User: The target is the antitoxin HigA-2, from Pseudomonadota: MSDILKAVHKTAKGLQKSGAINKTTMRKFDALCLTTIHEFTPEQVRTLRQKNNLSQPVFARYFNVSDKLVKKWEQGESKPRGAALKMLSLAEKKGLEVIA

The starting antibody Fv, numbered sequentially along each chain: VH: EVQLQESGPSLVKPSQTLSLTCSVTGDSISSIFWSWIRKFPGNKLEYMGYILKSRFTDYHPSLKSRISITRDTSKNQYYLQLNSVTTEDTATYYCASGGGSVWGAGTTVTVSS VL: DIVLTQSPATLSVTPGDSVSLSCRASQSVSSNLHWYQQKSHESPRLLIKYASTRVSGIPSRFSGSGSGTDFTLSINSVETEDFGMYFCQQSSTDLGTFGGGTKLEIK

The predicted pose of the binder on its target:
Amino acid sequence: MSDILKAVHKTAKGLQKSGAINKTTMRKFDALCLTTIHEFTPEQVRTLRQKNNLSQPVFARYFNVSDKLVKKWEQGESKPRGAALKMLSLAEKKGLEVIA
Amino acid sequence: EVQLQESGPSLVKPSQTLSLTCSVTGDSISSIFWSWIRKFPGNKLEYMGYILKSRFTDYHPSLKSRISITRDTSKNQYYLQLNSVTTEDTATYYCASGGGSVWGAGTTVTVSS
Amino acid sequence: DIVLTQSPATLSVTPGDSVSLSCRASQSVSSNLHWYQQKSHESPRLLIKYASTRVSGIPSRFSGSGSGTDFTLSINSVETEDFGMYFCQQSSTDLGTFGGGTKLEIK
């Protein structure tokens, strides 16, 4: 998600809490932000790695996580969250060169 | 299309340093890490190590004390140095894009007095 | 390290035969198993990546299968240009490990 969209979403949430905009308008802002922030399934993680011809250890190095965590993501024992999820989303949209 | 070519000496004396260069031509942007792999007499392959665009390296545990992989982005080259060689380091040395997606032609290095 | 055991060490066949080459890992590598071909006086060439994905330009007579610890490279109707060495490699752990190879030779 771009920094501009994040700022717009945060502003819209504040306006909704104050009653300045309605739930329908907020739902439109959420949809824009949700298309840029989605969960990665085990298969989506594996697909991103394999499309880039990476080993699990090299993939882990690119996302600054452990090999074990990549294995857990791909096995469904945990899911990407926080900074790792943002980096995966960025790499999926813009390629690995932007996170290198 | 990425092309790789190894260069360096074909004969090195024991205890010396083996230095090889891999020259990368073509679409190097699609490659995100580079490797050195060697094939011993008897067809045994060994993954020696790799270097990322960030210059992070990882090496085979048996080689860590005497191997170095470096790169020069301005020349589109990366390098292998293997210190203190013995006759057991006699092999064909390959550079490879990624973990083996594209291989160089290979260069045979004999370690002999 | 994960040990990859390839069998048979040598496989003698007549062109037109269909063959299967085995690679067995000492621990699960999931689908992180790749197959290479190396002909005499040539560099290795990647055939199959991630157990079953054929690399672009590789003939359809090559296919890979398996997951976990047991993997197979199949060649349907071997052609004369297919003779040479075949290696498996895992990319699940550490730098990766190569198998000892299977030599495919003319009978």

Expert: All structures and outcomes here are computed predictions of binding, not assay results.

User: The first mutant swaps heavy tyrosine 50 to serine and light serine 91 to aspartate. The tyrosine rests against target Val58, while the serine meets target Ser55 and shares a backbone hydrogen bond with Gln56. Does this make the binder stickier?

Expert: No, it is predicted to be far less sticky, and no reliable complex emerges. Losing the ring or crowding a charge into the interface could each be responsible. The starting design remains the parent.

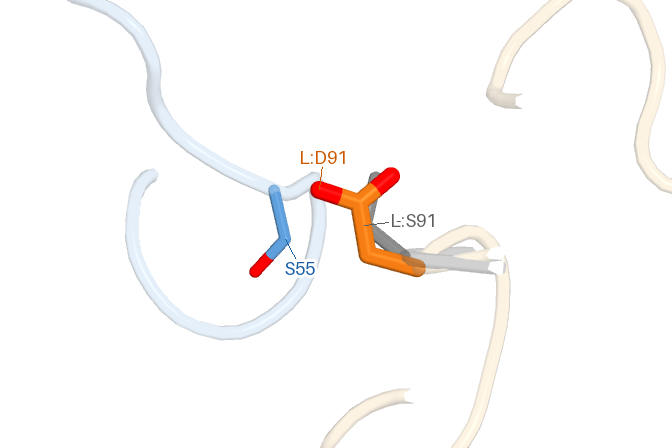
Light serine 91 to aspartate near target Ser55, with old side chains gray, new ones orange and target residues blue. In every panel, a dashed line is a polar contact in that particular model; a bond that most other predictions lack is treated as absent in the text.

User: Briefly: heavy tyrosine 50 to tryptophan, over target Val58, plus light serine 31 to glycine, which only grazes target Arg46 and Gln50?

Expert: No real effect on predicted binding, so the parent stays. The tryptophan covers target Val58 and reaches Arg61, while the glycine makes no lasting contact. A larger ring seems tolerated here.

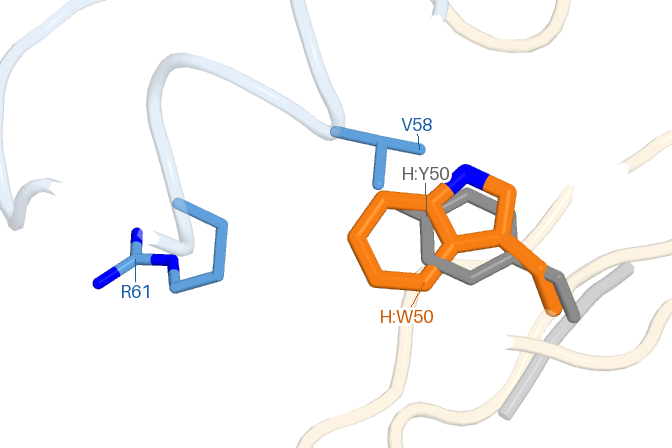
Heavy tyrosine 50 to tryptophan, with target Val58 and Arg61.

User: Light Asn32 hydrogen-bonds to target Arg49 and leans on Gln56. Light Tyr50 lies against target Gln50 and hydrogen-bonds to the Leu54 backbone. What happens with asparagine 32 to glutamate and tyrosine 50 to tryptophan?

Expert: Predicted binding goes up, and this becomes the parent. The glutamate forms a salt bridge with target Arg49, and the tryptophan spreads over Gln50 and Asn53. Together these probably outweigh the like charge of nearby target Glu74 and the lost hydrogen bonds from light 50, 91 and 92.

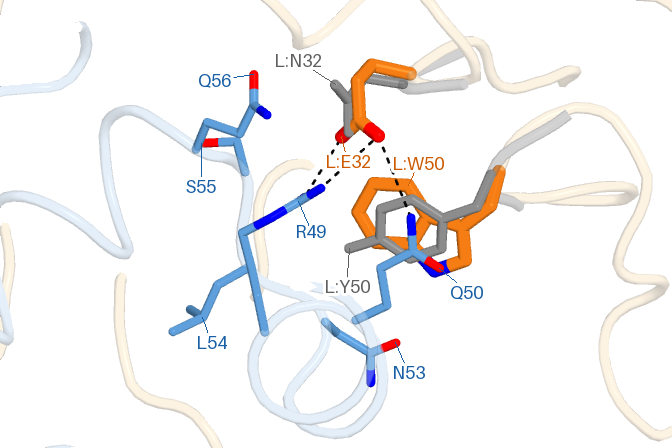
Light tyrosine 50 to tryptophan and asparagine 32 to glutamate, with target Arg49, Gln50, Asn53 and Gln56.

User: Heavy Asp58 has no steady contact, and heavy Gly98 just brushes target Asn53. Would swapping aspartate 58 to alanine and glycine 98 to aspartate loosen the grip?

Expert: No, the modelled grip tightens, and both swaps carry forward. Neither new residue does more than skim the target. However, heavy Tyr50 now hydrogen-bonds to target Arg61, and light Asp94 forms a salt bridge with that arginine and rests on Pro57. The benefit may therefore be indirect.

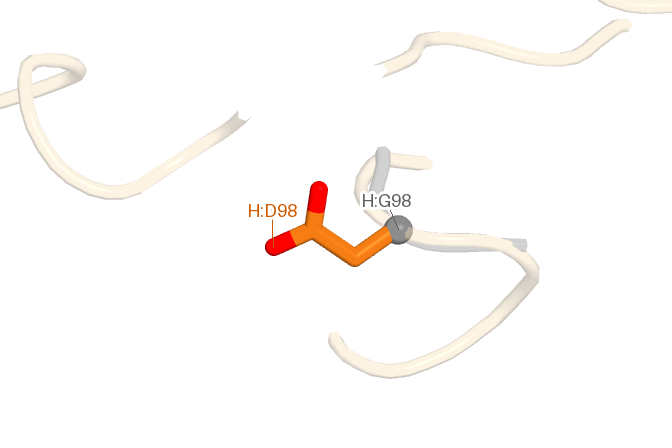
Heavy glycine 98 to aspartate, with no target residue close enough to draw.

User: Light Ser91 now only skims target Ser55, Gln56 and Pro57, and light Thr93 skims Pro57. Is the binder worse after serine 91 to arginine and threonine 93 to asparagine?

Expert: Yes, it is predicted to bind worse, so the parent stays. Neither gains a firm contact, light Glu32 leaves target Gln56, and light Ser92 loses its backbone hydrogen bond to target Lys71. The swaps may unsettle this CDR-L3 loop.

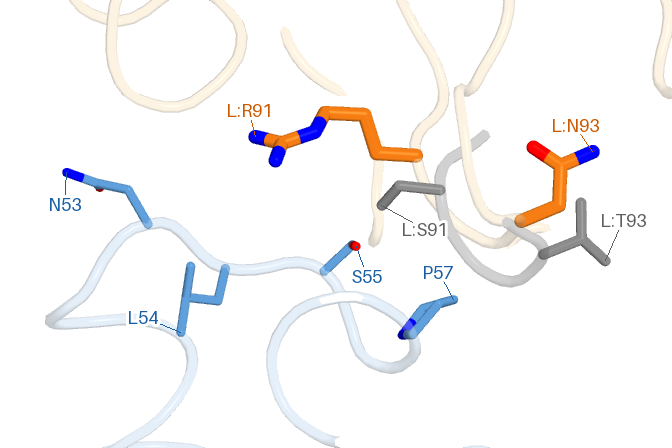
Light serine 91 to arginine and threonine 93 to asparagine, with target Asn53, Leu54, Ser55 and Pro57.

User: Heavy Ile29 grazes target Glu97, and light Glu32 pairs with target Arg49. Do isoleucine 29 to asparagine and glutamate 32 to tyrosine make it stickier?

Expert: No, far less sticky by prediction, and the mutant is dropped. The binder finds no dependable position on the target. Tyrosine cannot form the salt bridge, though a polar residue at heavy 29 might also disturb its own loop.

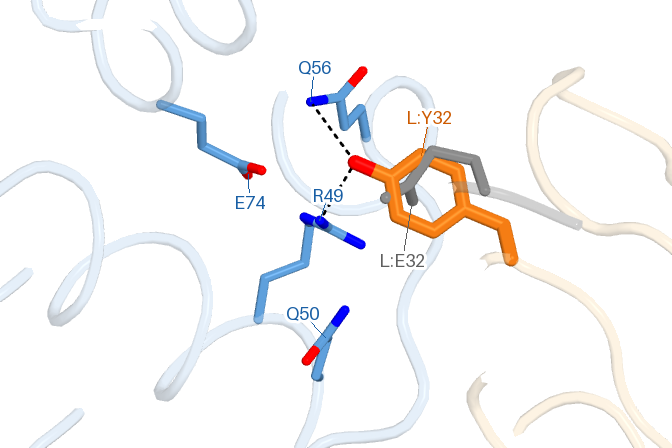
Light glutamate 32 to tyrosine, with target Arg49, Gln50, Gln56 and Glu74.

User: Light Ser31 has no regular contact with the target. Briefly: serine 31 to lysine and binding?

Expert: No predicted effect, and the parent stands. The lysine finds no partner either. Like the earlier glycine, it suggests that this position contributes little.

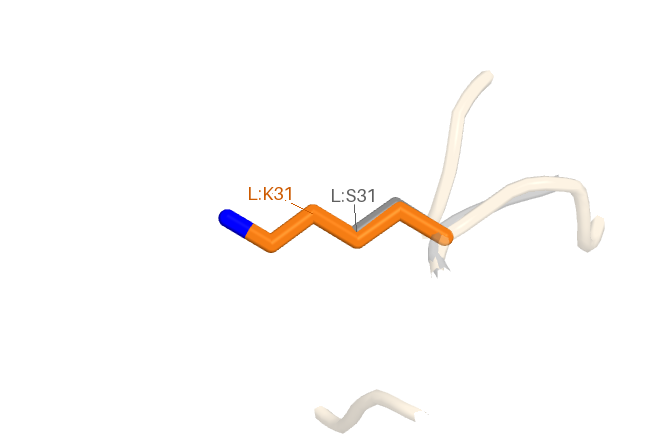
Light serine 31 to lysine, with no target residue near enough to show.

User: Heavy Leu52 sits against target Arg61 and Tyr62, and light Thr93 brushes Pro57. What happens with leucine 52 to phenylalanine and threonine 93 to asparagine?

Expert: Predicted binding falls sharply, so neither is kept. The phenylalanine trades target Arg61 for Val58, and the asparagine stays marginal. Heavy Thr57 gains a backbone hydrogen bond to Arg61, but heavy Ile32 loses one to Tyr62, and light Asp94 lets go of Pro57 and Arg61. The ring may be too bulky, although the asparagine appears in an earlier weakened mutant too.

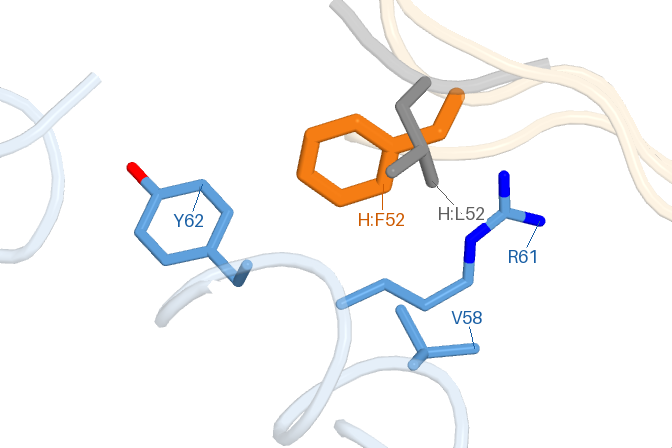
Heavy leucine 52 to phenylalanine, with target Val58, Arg61 and Tyr62.

User: Heavy Tyr50, heavy Leu52 and light Asp94 all engage target Arg61. Would heavy tyrosine 50 to serine, heavy leucine 52 to phenylalanine and light aspartate 94 to serine cost it grip?

Expert: Yes, the computed grip loosens greatly, with no credible bound arrangement, and the parent stays. Removing both a hydrogen bond and a salt bridge to that arginine is a plausible cause, though no single swap can be blamed.

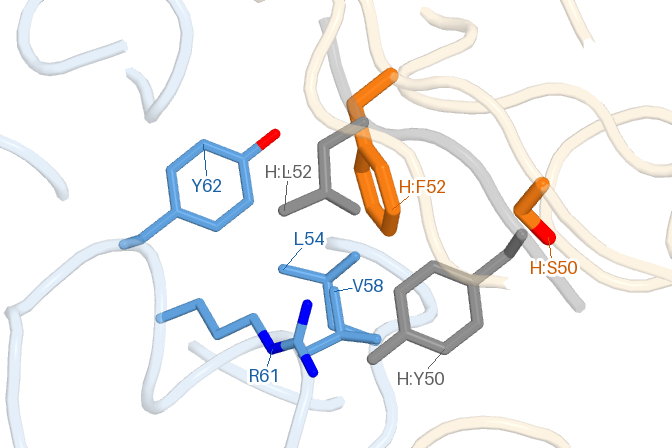
Heavy leucine 52 to phenylalanine and tyrosine 50 to serine, with target Leu54, Val58, Arg61 and Tyr62.

User: Heavy Gly99, in CDR-H3, has no stable contact. Is the binder worse than the parent after glycine 99 to isoleucine?

Expert: No, it is predicted to bind about the same, so the parent is unchanged. The isoleucine settles against target Asn53 and Leu54. There seems to be room for it, but filling that room is not enough.

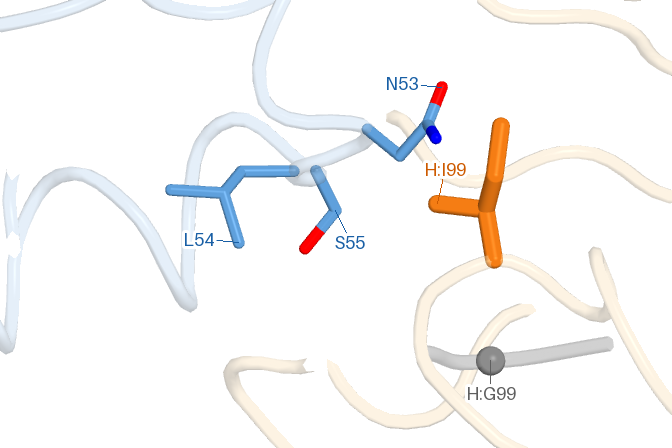
Heavy glycine 99 to isoleucine, with target Asn53, Leu54 and Ser55.

User: Light Ser92 hydrogen-bonds to target Lys71 through its backbone. Does serine 92 to tyrosine make the binder stickier?

Expert: Yes, it is predicted to be stickier, and it becomes the parent. The tyrosine keeps that bond and also lies against the lysine, whose long carbon chain probably suits an aromatic ring. Heavy Lys53 gains a backbone hydrogen bond to target Tyr62, while light Glu32 slips off Gln56.

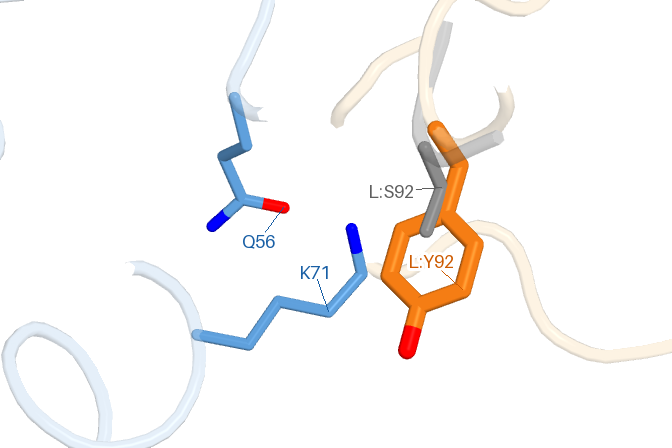
Light serine 92 to tyrosine, with target Gln56 and Lys71.

User: Heavy Tyr50 holds target Val58 and Arg61, heavy Leu52 touches Arg61 and Tyr62, and light framework Lys49 hydrogen-bonds to Asn53. Briefly: tyrosine 50 to tryptophan, leucine 52 to valine and lysine 49 to arginine?

Expert: They impair predicted binding and are discarded. The arginine keeps its bond to target Asn53, but the tryptophan makes none to Arg61, and the valine shifts from Arg61 to Val58. Heavy Ile32 also loses its backbone bond to Tyr62. Tryptophan seemed harmless before heavy Tyr50 had its hydrogen bond, so a weaker hold on Arg61 may be the cost.

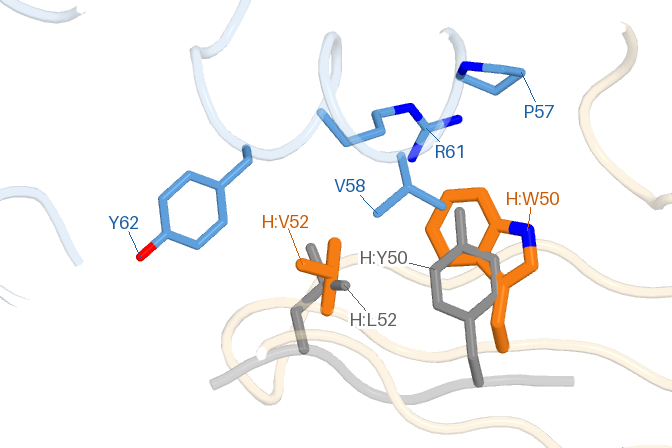
Heavy tyrosine 50 to tryptophan and leucine 52 to valine, with target Pro57, Val58, Arg61 and Tyr62.

User: Heavy Phe33 covers target Leu54 and Val58, while heavy Ser54 and Gly99 make no steady contacts. What happens with phenylalanine 33 to glutamine, serine 54 to asparagine and glycine 99 to isoleucine?

Expert: Binding likely goes up, making this the parent. The glutamine keeps target Val58. The asparagine touches Tyr62 and Ala100 and hydrogen-bonds to the Tyr62 backbone, while heavy Ile32 and Lys53 lose their bonds to that residue. The isoleucine meets Asn53 and Leu54 and adds a backbone hydrogen bond with Asn53. Since isoleucine alone changed little, the gain probably needs at least one of its companions.

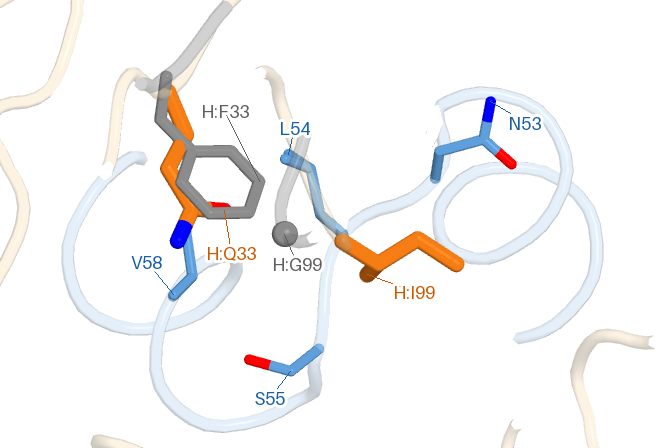
Heavy phenylalanine 33 to glutamine and glycine 99 to isoleucine, with target Asn53, Leu54, Ser55 and Val58.

User: Heavy Ile32 nestles among target Leu54, Tyr62, Leu96 and Glu97. Would isoleucine 32 to tyrosine loosen the grip?

Expert: No, the modelled grip stays about the same, and so does the parent. The tyrosine leaves target Leu54, reaches Ala100 and hydrogen-bonds to Tyr62 and the Glu97 backbone. Heavy Asn54 loses its own bond to Tyr62, so gains and losses may cancel.

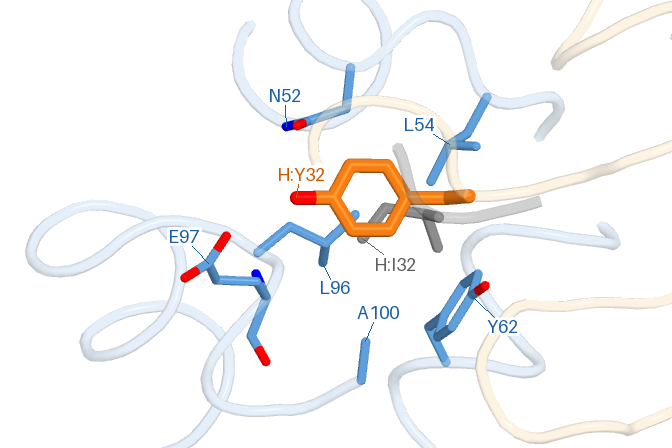
Heavy isoleucine 32 to tyrosine, with target Leu54, Tyr62, Leu96, Glu97 and Ala100.

User: Heavy Phe56 lies against target Arg61. Is the binder worse after phenylalanine 56 to histidine?

Expert: No, predicted binding is about equal, and the parent stays. Histidine keeps the contact and adds a hydrogen bond to the arginine's backbone. Either flat ring seems to serve.

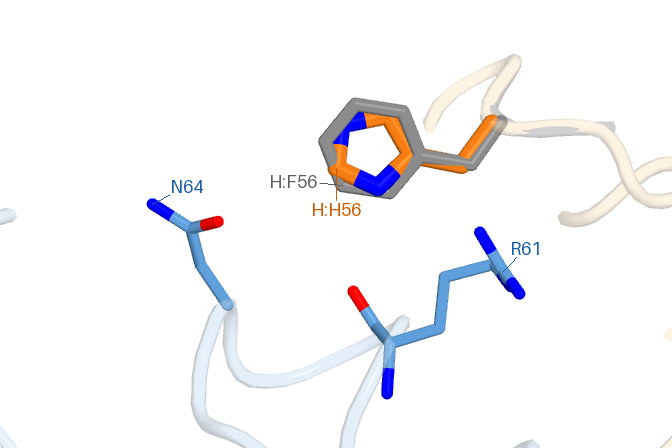
Heavy phenylalanine 56 to histidine, with target Arg61 and Asn64.

User: Heavy Ile32 still occupies the patch around target Tyr62, and heavy Ala58 grazes Arg61. Do isoleucine 32 to phenylalanine and alanine 58 to aspartate make it stickier?

Expert: No, about equally sticky in the predictions, so neither is adopted. The phenylalanine keeps the patch and reaches target Ala100, and the restored aspartate forms a salt bridge with Arg61. Heavy Asn54 again loses its hydrogen bond, which may offset these gains.

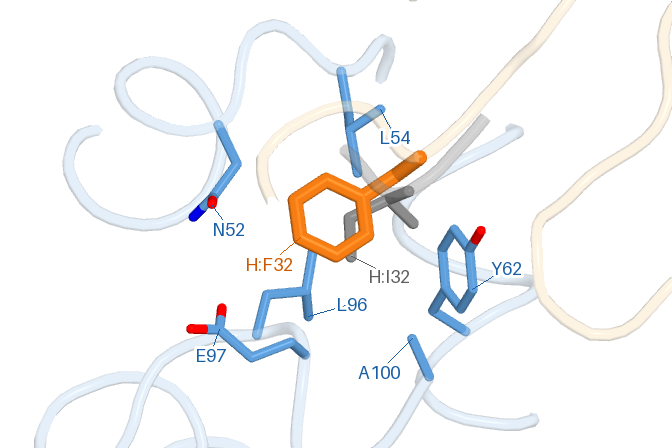
Heavy isoleucine 32 to phenylalanine, with target Leu54, Tyr62, Leu96, Glu97 and Ala100.

User: Heavy Thr57 skims target Arg61, and light Trp50 spans Gln50, Asn53 and Leu54. Briefly: threonine 57 to glutamate with tryptophan 50 to leucine?

Expert: The pair impairs predicted binding and is not kept. The glutamate hardly reaches target Arg61, and the leucine retains only Gln50. Losing the broad ring is the likelier cause.

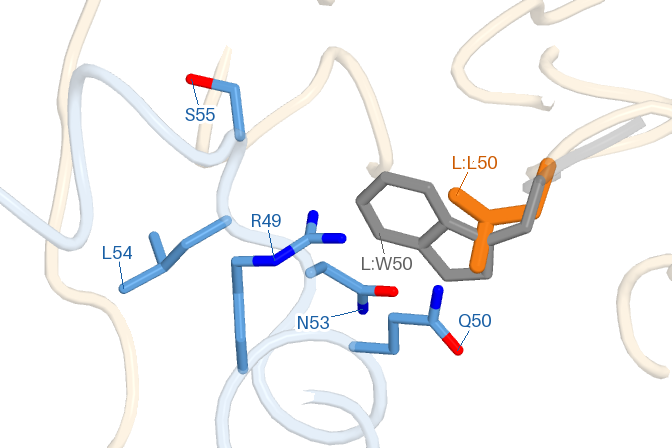
Light tryptophan 50 to leucine, with target Gln50, Asn53 and Leu54.

User: Light Glu32 pairs with target Arg49, and light Asp94 pairs with Arg61 beside Pro57. What happens with glutamate 32 to serine and aspartate 94 to tyrosine?

Expert: Predicted binding drops steeply, and the parent stays. Both salt bridges vanish, leaving only glancing contacts, and heavy Tyr50 loses its hydrogen bond to target Arg61. Charge pairing probably anchors this interface.

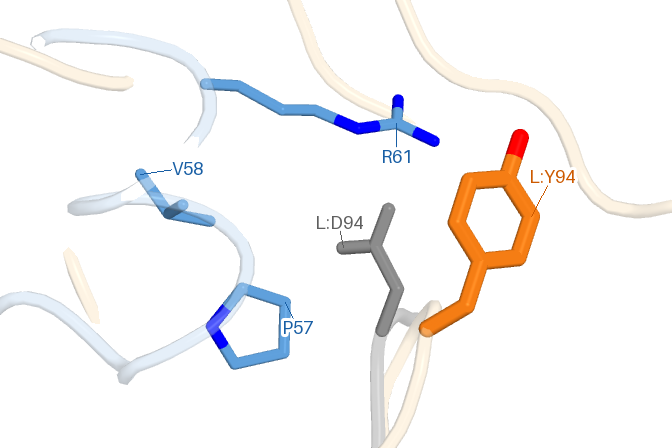
Light aspartate 94 to tyrosine, with target Pro57, Val58 and Arg61.

User: Which design is best overall?

Expert: The current parent, with heavy Gln33, Asn54, Ala58, Asp98 and Ile99 and light Glu32, Trp50 and Tyr92. It is predicted to bind far better than the start, with a confidently modelled interface: VH: EVQLQESGPSLVKPSQTLSLTCSVTGDSISSIQWSWIRKFPGNKLEYMGYILKNRFTAYHPSLKSRISITRDTSKNQYYLQLNSVTTEDTATYYCASDIGSVWGAGTTVTVSS VL: DIVLTQSPATLSVTPGDSVSLSCRASQSVSSELHWYQQKSHESPRLLIKWASTRVSGIPSRFSGSGSGTDFTLSINSVETEDFGMYFCQQSYTDLGTFGGGTKLEIK

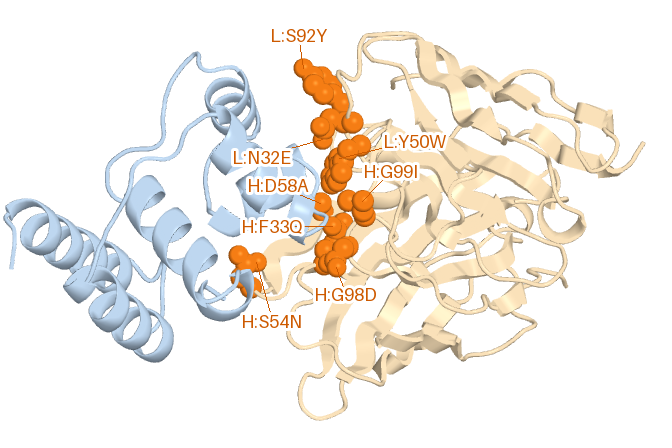
The whole final complex, with the target pale blue, the binder pale orange and side chains that differ from the start as orange spheres.

User: What does this target want from a binder?

Expert: The predictions favor acidic partners for its arginines: glutamate at light 32 for Arg49 and aspartate at light 94 for Arg61. Heavy Tyr50, Leu52 and a flat ring at heavy 56 complete the hold on Arg61. They also favor a broad aromatic at light 50 over target Gln50, Asn53 and Leu54, and tyrosine at light 92 against Lys71, the only swap to improve predicted binding alone.

Heavy 32 accepts isoleucine or an aromatic in the patch around target Tyr62. Heavy Gln33, Asn54 and Ile99 are favored as a set, meeting target Val58, Tyr62 and Asn53 respectively.

The predictions argue against removing either acid, shrinking heavy or light 50, resizing heavy 52, charging light 91 or putting asparagine at light 93, though each was tried only alongside other swaps. Extra contacts that displace existing ones appear to bring little.